A lone phenylalanine, the only aromatic residue of the site, lay on a strand of the target, a bacterial ubiquitin-like domain-containing protein. That strand and a neighbouring helical stretch presented aliphatic side chains interspersed with acidic ones.

Target sequence: MSQISVTLVRADTNQEFDVELPDDASIQELLPALVKELGLPLTGPDGNQVAYELSNKRTGREYKEADSLGSAGTKSGDVLLLTSTFVAGARA

Starting nanobody (VHH) sequence: QVQLQESGGGLVQAGGSLRLSCAASGRTFSILSMGWFRQAPGKEREFVTAISMRGGSTNYADSVKGRFTISRDNAKNTAYLQMNSLKPEDTAVYYCAGLVVISDELPIKRIYWGQGTQVTVSS

Here is the predicted structure of the unmutated complex.
């Protein structure tokens, strides 16, 4: 219900997005919606799937899927880092 | 996506006036509000004013109340800032901001920024 203002930063490009997000939605809901609505890539240069993780720069902690921004103690003005990794495929 | 283009900044004497414009393009239908922030050298960006694009309600920082007036022209997707009785402390880069719904379900909103326009008020 309530909204919290944060800056999302793509760790690989330093691209920033200033957003207002619900503080009570789960990361499991929120992160895929952010990836979709911000147009973040779903595949890397080699065609591998990309997974995203979200962490808080101030606290140094990674958000778990069941967390919400509120339950994890996120404050307005926090910087949240979006880190992408390639999901394992044939690329070993 | 939404792009914001500012214009109207410049150099003006104290007591003078300037009018800033911010034209929005792209997916402008989703803009909830437009407004201005400003940043003086060595200071953090601060809120100046905003206007709701649907209802026309306005909000002003105390430091500009009575001197600045925000308005809009929805047909042009443009917001205007009339700055009167300018003071040297109004000197800053003025940034247009637009608040846009990018997902209705959660919801998720995004703040888009203009490039900034310099306003310099000399004594």
């Amino acid at each position: 219900m309530s909204q919290i203002s944060v800056t999302l930063v793509r760790a690989d490009t330093n691209q920033e997005f200033d957003v207002e997000l619900p503080d009570d939605a789960s990361i499991q809901e929120l992160l895929p919606a952010l990836v979709k609505e911000l147009g973040l890539p779903l595949t890397g240069p080699d065609g591998n799937q990309v997974a995203y993780e979200l962490s808080n720069k101030r606290t140094g902690r990674e958000y778990k899927e069941a967390d919400s921004l509120g339950s994890a103690g996120t404050k307005s003005g926090d910087v949240l880092l979006l880190t992408s990794t390639f999901v394992a495929g044939a690329r070993a | 996506q939404v792009q914001l283009q500012e214009s109207g900044g410049g150099l003006v004497q104290a007591g003078g006036s300037l009018r800033l414009s911010c034209a929005a393009s792209g997916r402008t239908f989703s803009i909830l509000s437009m407004g201005w922030f400003r940043q003086a050298p060595g200071k953090e960006r601060e809120f100046v004013t905003a206007i709701s694009m649907r209802g026309g309600s306005t909000n002003y920082a105390d430091s500009v109340k009575g001197r600045f007036t925000i308005s809009r022209d929805n047909a042009k997707n443009t917001a205007y800032l009339q700055m009167n009785s300018l003071k040297p402390e109004d000197t800053a880069v003025y940034y247009c901001a637009g608040l846009v719904v990018i997902s209705d379900e959660l919801p998720i909103k995004r703040i888009y920024w203009g490039q900034g326009t310099q306003v310099t008020v000399s004594s």

Residues were numbered sequentially along each chain, without an antibody numbering scheme. All structures and outcomes were computed, and none was confirmed by experiment.

The starting binder engaged the target mainly through CDR3, its third complementarity-determining region. Binder Lys109 and Ile111 formed backbone hydrogen bonds with the backbone of target Glu20 and Asp18, as paired strands do, while Arg110 lay against target Phe17 and Val19. Binder Ile108 nestled among target Leu21, Leu30, Ala33 and Leu34, and Leu106 met target Pro22, Glu29 and Leu30. Binder Ile102 and Ser103 rested on target Glu37, while Pro107 and framework Trp113 hydrogen-bonded to target Gln3 and Asp18, respectively.

In the I111T variant of trial 1, the predicted interaction with the target was preserved. Threonine kept the backbone hydrogen bond to target Asp18 but gave up isoleucine's packing against it, and contacts with target Pro22 and Ala33 lapsed elsewhere. The larger hydrophobic side chain thus appeared dispensable. The starting design was retained.

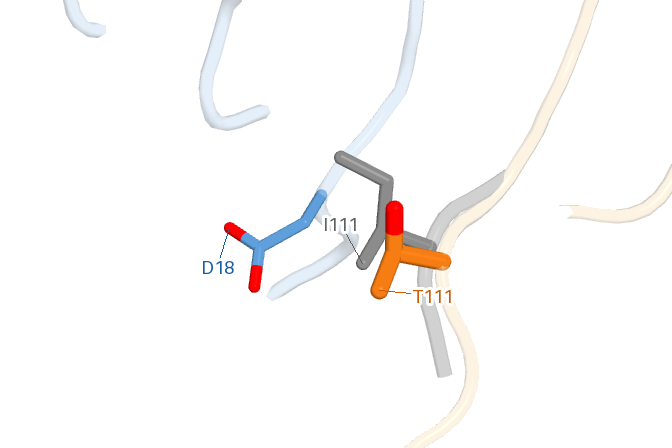
Binder I111T beside target Asp18, with the old side chain in gray, the new one in orange and target residues in blue. These views use one predicted model apiece and draw its polar contacts as dashes; only those that persist from model to model count as bonds in the text.

The trial 2 mutant, S52E, was classified as affinity-enhancing in the prediction. This CDR2 position made no consistent contact with the target as either serine or glutamate, so the contacts did not explain the gain. S52E was carried forward.

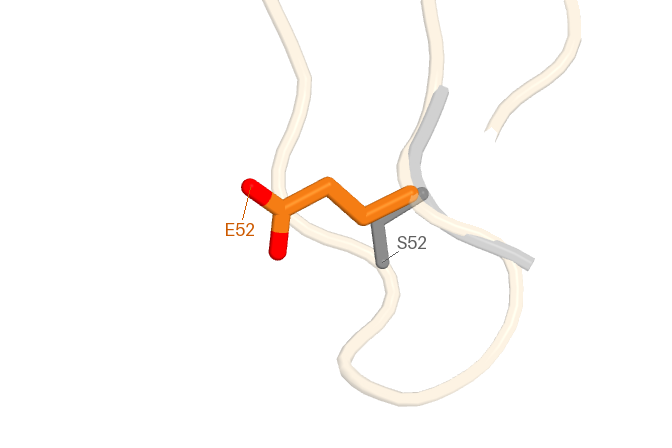
Binder S52E, with no target residue near enough to be drawn.

For predicted binding to the target, I102L/S103G was harmful in trial 3. Leucine still lay against target Glu37, but glycine only grazed it, and binder Leu106 shifted from target Pro22 toward Ala25 and Glu29. Removing the serine side chain may have loosened the loop, although neither mutation was tested alone. Neither was kept.

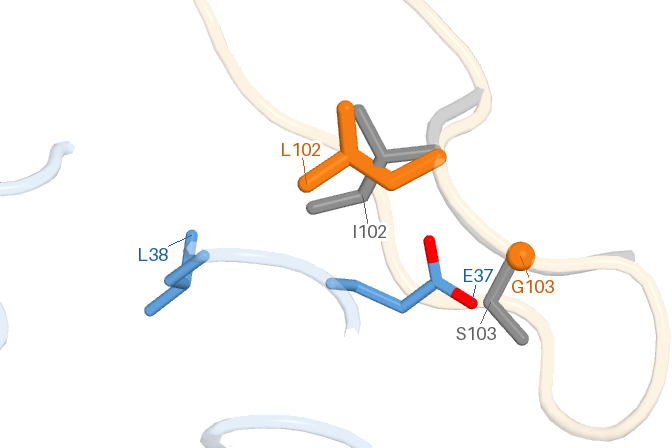
Binder I102L/S103G with target Glu37 and Leu38.

In the S103N/D104E variant of trial 4, the modelled interaction was strengthened. Binder Asn103 kept the packing on target Glu37 and added a hydrogen bond, plausibly because its amide reached the carboxylate better than the shorter serine could. Position 104 had no persistent target contact before or after, but a contribution from it could not be excluded. Both mutations joined S52E in the best design so far.

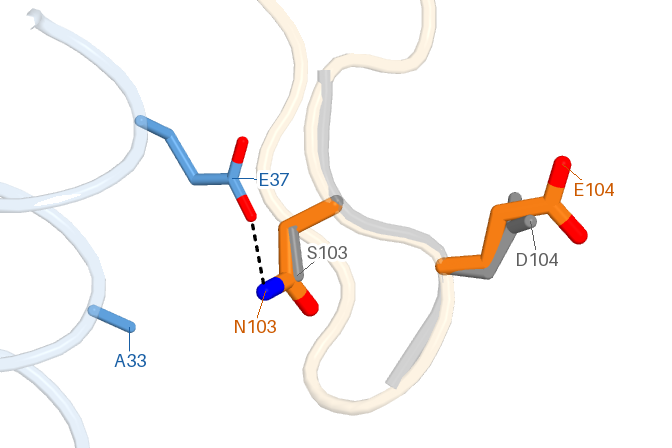
Binder S103N/D104E with target Ala33 and Glu37.

Trial 5 gave the P107I mutant a computed classification of affinity-neutral. Isoleucine retained the backbone hydrogen bond to target Gln3 and reached target Met1, while binder Lys109 lost its hold on Gln3 and Ile108 left target Ala33. Gains and losses may have cancelled, and proline was retained.

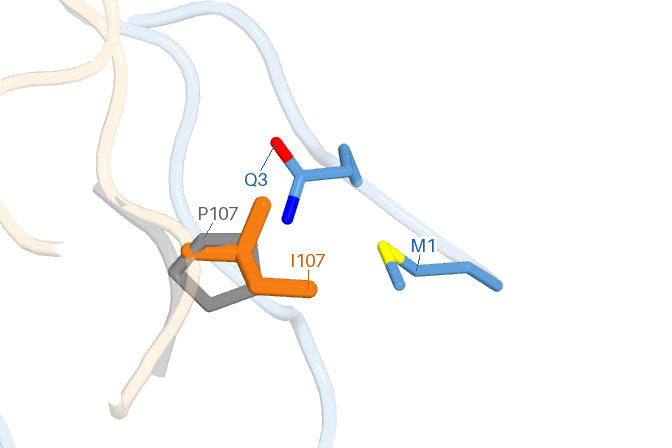
Binder P107I with target Met1 and Gln3.

For modelled binding, I102L/P107G was inconsequential in trial 6. Leucine packed against target Glu37 as isoleucine had, and glycine kept the backbone bond to target Gln3, which required no side chain. Binder Leu106 and Lys109 lost packing on target Leu30 and Gln3, respectively. The tolerance of leucine here hinted that S103G had been the costlier mutation in trial 3. The pair was not adopted.

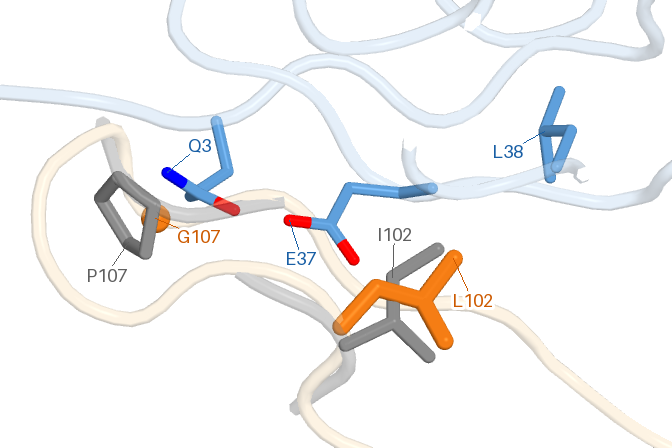
Binder I102L/P107G with target Gln3, Glu37 and Leu38.

In the L106F/R110I variant of trial 7, the predicted interaction was greatly weakened. Where leucine had touched target Leu30, phenylalanine also spread over Met1, Pro22, Ala25 and Glu29. Isoleucine at binder position 110 kept target Val19 but exchanged Phe17 for Glu37. That glutamate lost its contacts with binder Asn103 and hydrogen-bonded to binder Tyr112 instead. The broader aromatic footprint apparently did not compensate for this rearrangement, and the variant was discarded.

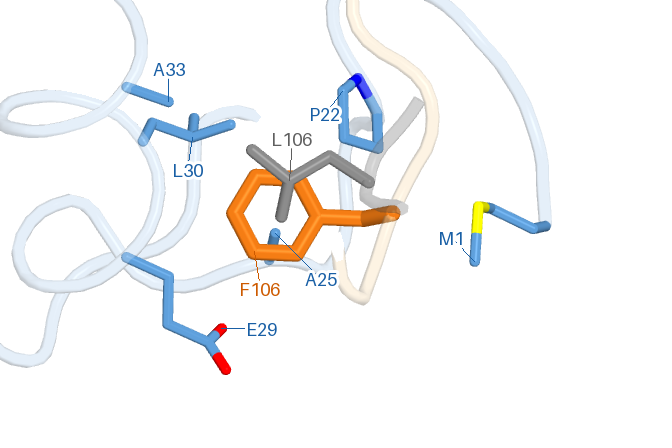
Binder L106F with target Met1, Pro22, Ala25, Glu29, Leu30 and Ala33.

The trial 8 mutant, L106Q/I108V, was predicted to be strongly affinity-reducing. The binder could not be placed reliably, so its new contacts were unknown. Both original side chains had touched target Leu30, with Ile108 also reaching target Leu21, Ala33 and Leu34. A polar amide and a shorter branch would probably cover this hydrophobic patch less well. Neither mutation was kept.

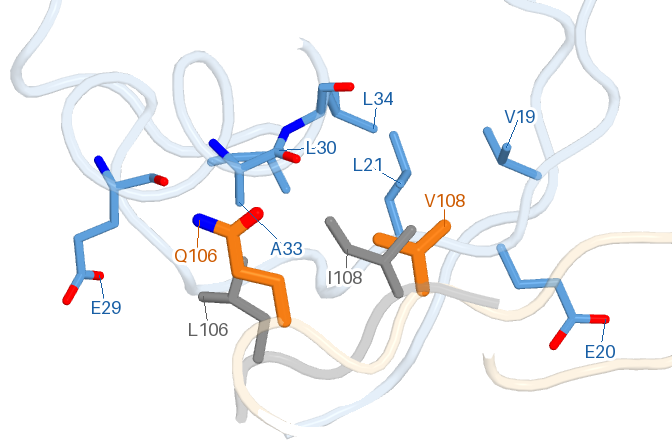
Binder L106Q/I108V laid onto the earlier design's pose, with target residues including Leu21, Leu30, Ala33 and Leu34.

For computed binding, L106T/R110K was harmful in trial 9. Threonine touched target Pro22 in place of Leu30, and lysine kept target Val19 but lost Phe17. Positive charge was conserved, which suggested a role for arginine's flat guanidinium group against the aromatic ring, for leucine's hydrophobic reach, or for both. The pair was set aside.

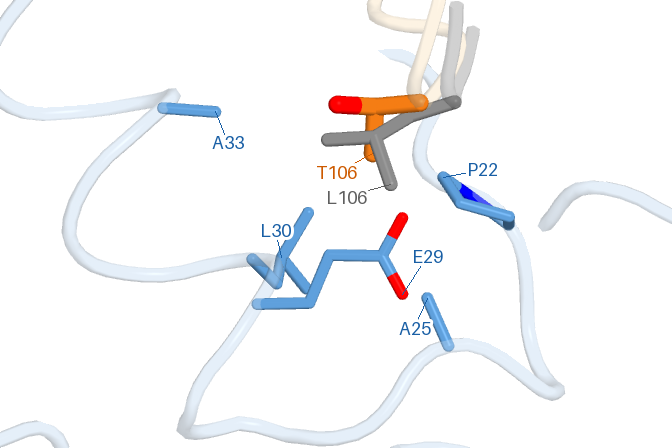
Binder L106T with target Pro22, Ala25, Glu29, Leu30 and Ala33.

In the R110Y/I111T variant of trial 10, the modelled interaction was severely weakened. Tyrosine still lay on target Phe17 and Val19, and threonine kept the backbone bond to target Asp18 without the packing. Elsewhere, binder Trp113 lost its hydrogen bond to Asp18, and binder Leu99 and Ile108 parted from target Glu20 and Ala33. Because I111T alone had been neutral in the starting design, the rigid tyrosine ring was the likelier cause, perhaps by displacing its neighbours. The variant was dropped.

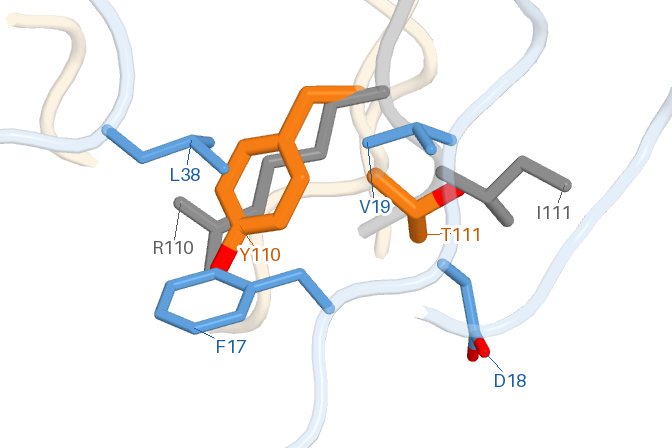
Binder R110Y/I111T with target Phe17, Asp18, Val19 and Leu38.

The trial 11 mutant, I102R/P107G, was classed as reducing predicted affinity. Arginine packed against target Glu37 without forming a salt bridge, and binder Asn103 lost its hydrogen bond to that glutamate. Glycine lost the backbone bond to target Gln3, only brushing it, and packing on target Leu30 also diminished. Since P107G had been tolerated alongside Leu102, arginine appeared to suit position 102 poorly despite its complementary charge. Neither mutation was retained.

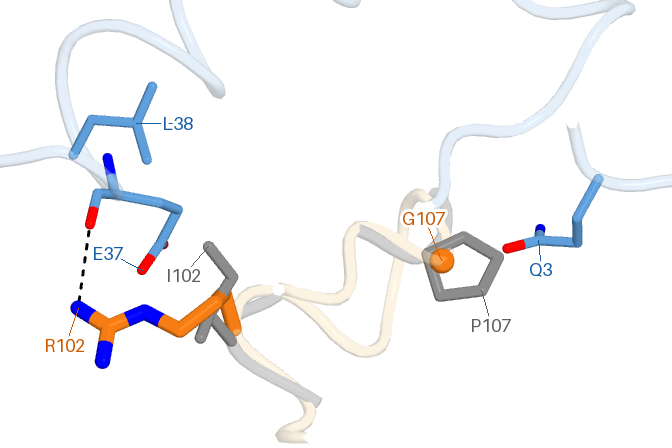
Binder I102R/P107G with target Gln3, Glu37 and Leu38.

For predicted binding, N103L/K109E was very harmful in trial 12. No dependable arrangement of the complex emerged. Previously, binder Asn103 had hydrogen-bonded to target Glu37, and Lys109 to target Gln3 and the Glu20 backbone. The leucine side chain could offer no hydrogen bond, and glutamate brought negative charge toward an acidic strand, so either could have contributed. The pair was rejected.

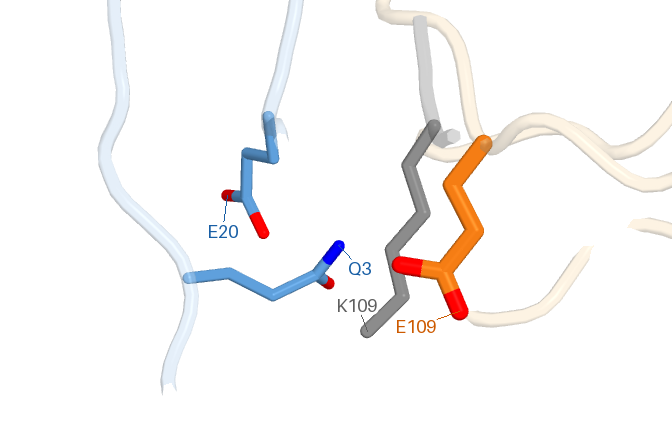
Binder K109E laid onto the earlier design's pose, with target Gln3 and Glu20.

In the N103S/P107K variant of trial 13, the computed interaction was weakened. Serine lost the hydrogen bond to target Glu37 and scarcely reached it, whereas lysine maintained the backbone bond to target Gln3. Binder Lys109 lost its own bond to Gln3, and Leu106 and Ile108 slipped off target Leu30 and Ala33, respectively. The result was consistent with a useful role for Asn103, without isolating it. The best design so far was unchanged.

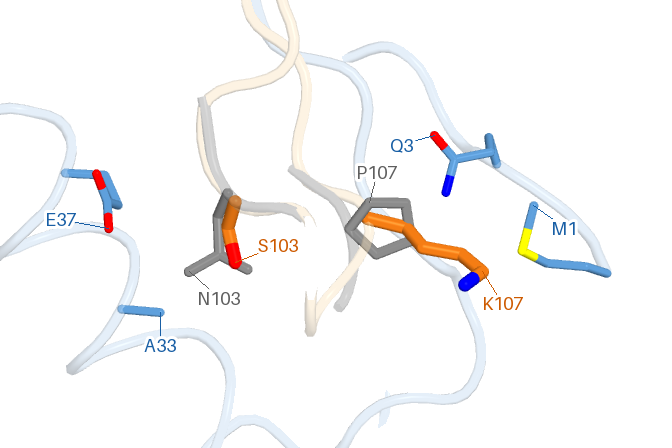
Binder N103S/P107K with target Met1, Gln3, Ala33 and Glu37.

Trial 14 placed the I102M/P107Y mutant among those predicted to reduce affinity. Methionine kept target Glu37 and added Leu38, and tyrosine preserved the backbone bond to target Gln3. Binder Lys109 gained a salt bridge with target Glu20 while losing its packing on Gln3. These contacts did not account for the decline, and the variant was not kept.

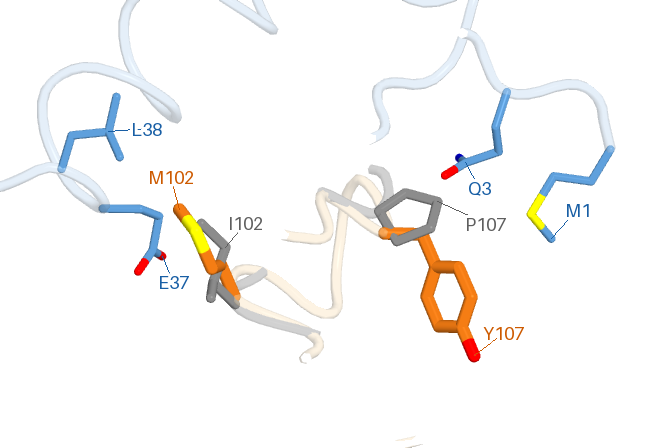
Binder I102M/P107Y with target Met1, Gln3, Glu37 and Leu38.

For modelled binding, L99Y was harmful in trial 15. Tyrosine at this early CDR3 position lay against target Glu20, as leucine had. Binder Lys109 again traded packing on target Gln3 for a salt bridge with Glu20, and Arg110 lost target Val19. The bulkier ring may have disturbed nearby side chains more than the salt bridge could repay. Leucine was retained.

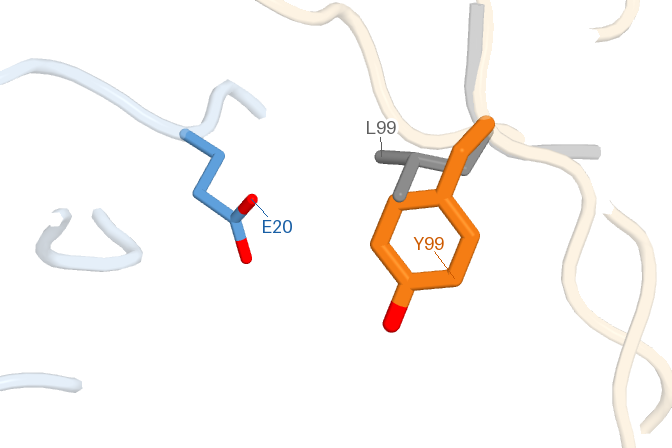
Binder L99Y with target Glu20.

In the I102T/I111L variant of trial 16, the predicted interaction was sharply weakened. Threonine still touched target Glu37, and leucine kept both the backbone bond and the packing at target Asp18, leaving the loss unexplained by contacts. Leucine lacks the β-branching that suits isoleucine and threonine to strands, which was one possible cause; reduced hydrophobicity at position 102 was another. Neither mutation was carried forward.

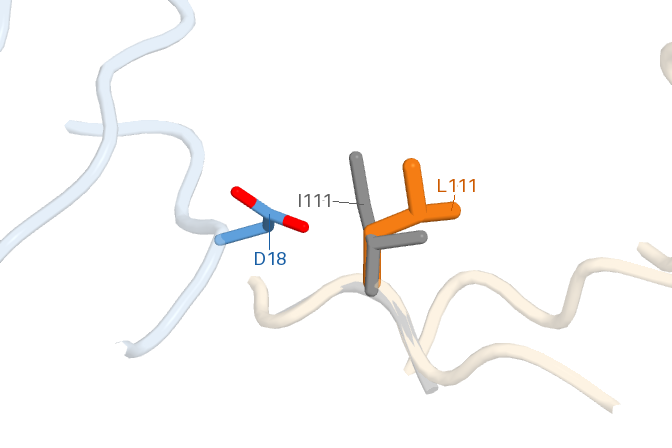
Binder I111L with target Asp18.

The trial 17 mutant, R110V, was computed to be affinity-reducing. Arginine had stretched across target Phe17 and Val19, whereas valine made only glancing contact with target Asp18, Val19 and Leu38. Among other shifts, binder Ile102 gained target Leu38 and Leu99 lost target Glu20. This single mutation isolated position 110, where valine was probably too short to cover the phenylalanine. Arginine stayed.

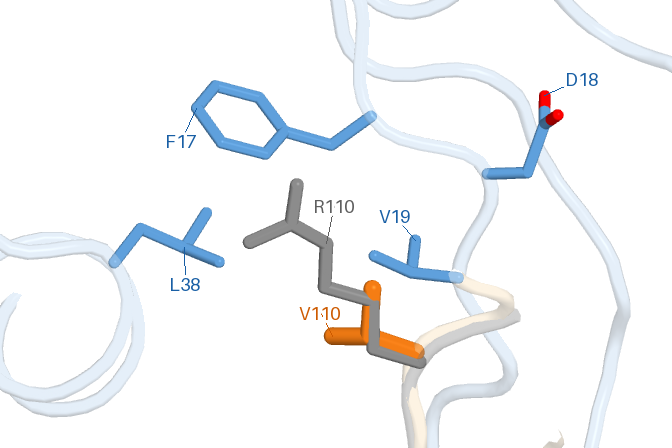
Binder R110V with target Phe17, Asp18, Val19 and Leu38.

For predicted binding, R27H/I111T was beneficial in trial 18. Binder position 27, in CDR1, made no lasting target contact as arginine or histidine. Threonine kept the backbone bond to target Asp18 but not the packing, and binder Leu99 and Lys109 lost packing on target Glu20 and Gln3. The contacts offered no explanation for the gain. The earlier neutrality of I111T pointed toward R27H, but the background had since changed and R27H was never tested alone. Both mutations were adopted.

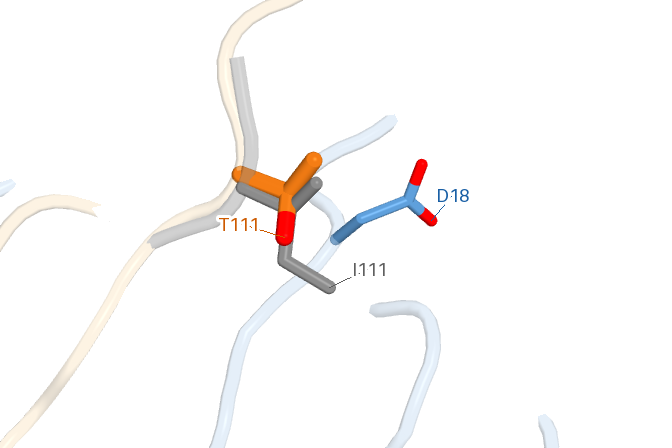
Binder I111T with target Asp18.

In the L99I/I108G variant of trial 19, the modelled interaction was greatly weakened. The binder could not be positioned with confidence. In the best design so far, Leu99 had only skimmed target Glu20, whereas Ile108 had sat among target Leu21, Leu30, Ala33 and Leu34. Glycine would leave that patch uncovered and make the loop more flexible, so I108G was the more plausible cause, though it was not isolated. The variant was discarded.

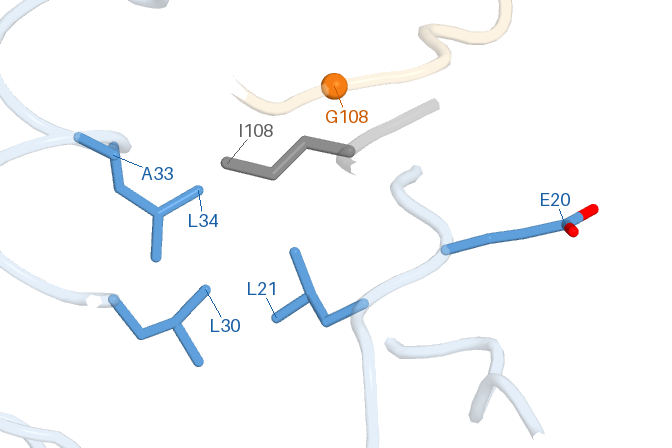
Binder I108G laid onto the earlier design's pose, with target Glu20, Leu21, Leu30, Ala33 and Leu34.

The best design overall came from trial 18 and carried R27H/S52E/S103N/D104E/I111T. It was predicted to bind far better than the starting design, and its interface was modelled with confidence.

Final sequence: QVQLQESGGGLVQAGGSLRLSCAASGHTFSILSMGWFRQAPGKEREFVTAIEMRGGSTNYADSVKGRFTISRDNAKNTAYLQMNSLKPEDTAVYYCAGLVVINEELPIKRTYWGQGTQVTVSS

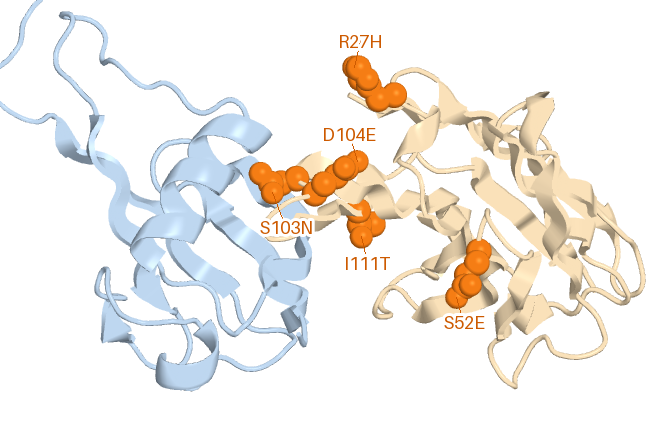
The final complex, with the target in pale blue, the binder in pale orange and the side chains that differ from the start as orange spheres.

Taken together, the predictions favored a CDR3 that paired its backbone with target Asp18 and Glu20 through binder positions 111 and 109, and covered the hydrophobic patch around target Leu30 with Leu106 and Ile108. Every variant that altered either aliphatic residue fared worse, although each carried a second mutation. Arginine was preferred at binder position 110, over target Phe17 and Val19, and no variant with valine, isoleucine, lysine or tyrosine matched it. Position 111 accepted β-branched isoleucine or threonine, with binder Trp113 hydrogen-bonding to target Asp18 nearby.

At target Glu37, the predictions favored isoleucine or leucine at binder position 102 and a hydrogen-bonding asparagine at 103. Position 107 bonded to target Gln3 through its backbone and tolerated some substitutions, though none improved on proline. Binder His27, Glu52 and Glu104 accompanied predicted gains without steady target contacts, so they supplied no rule about the site. The predictions argued against tyrosine at 99 and, on the evidence of paired mutations, against shortening Ile108, making position 106 polar or aromatic, and replacing Lys109 with an acid. Extra contacts or a new salt bridge did not by themselves signal better predicted binding.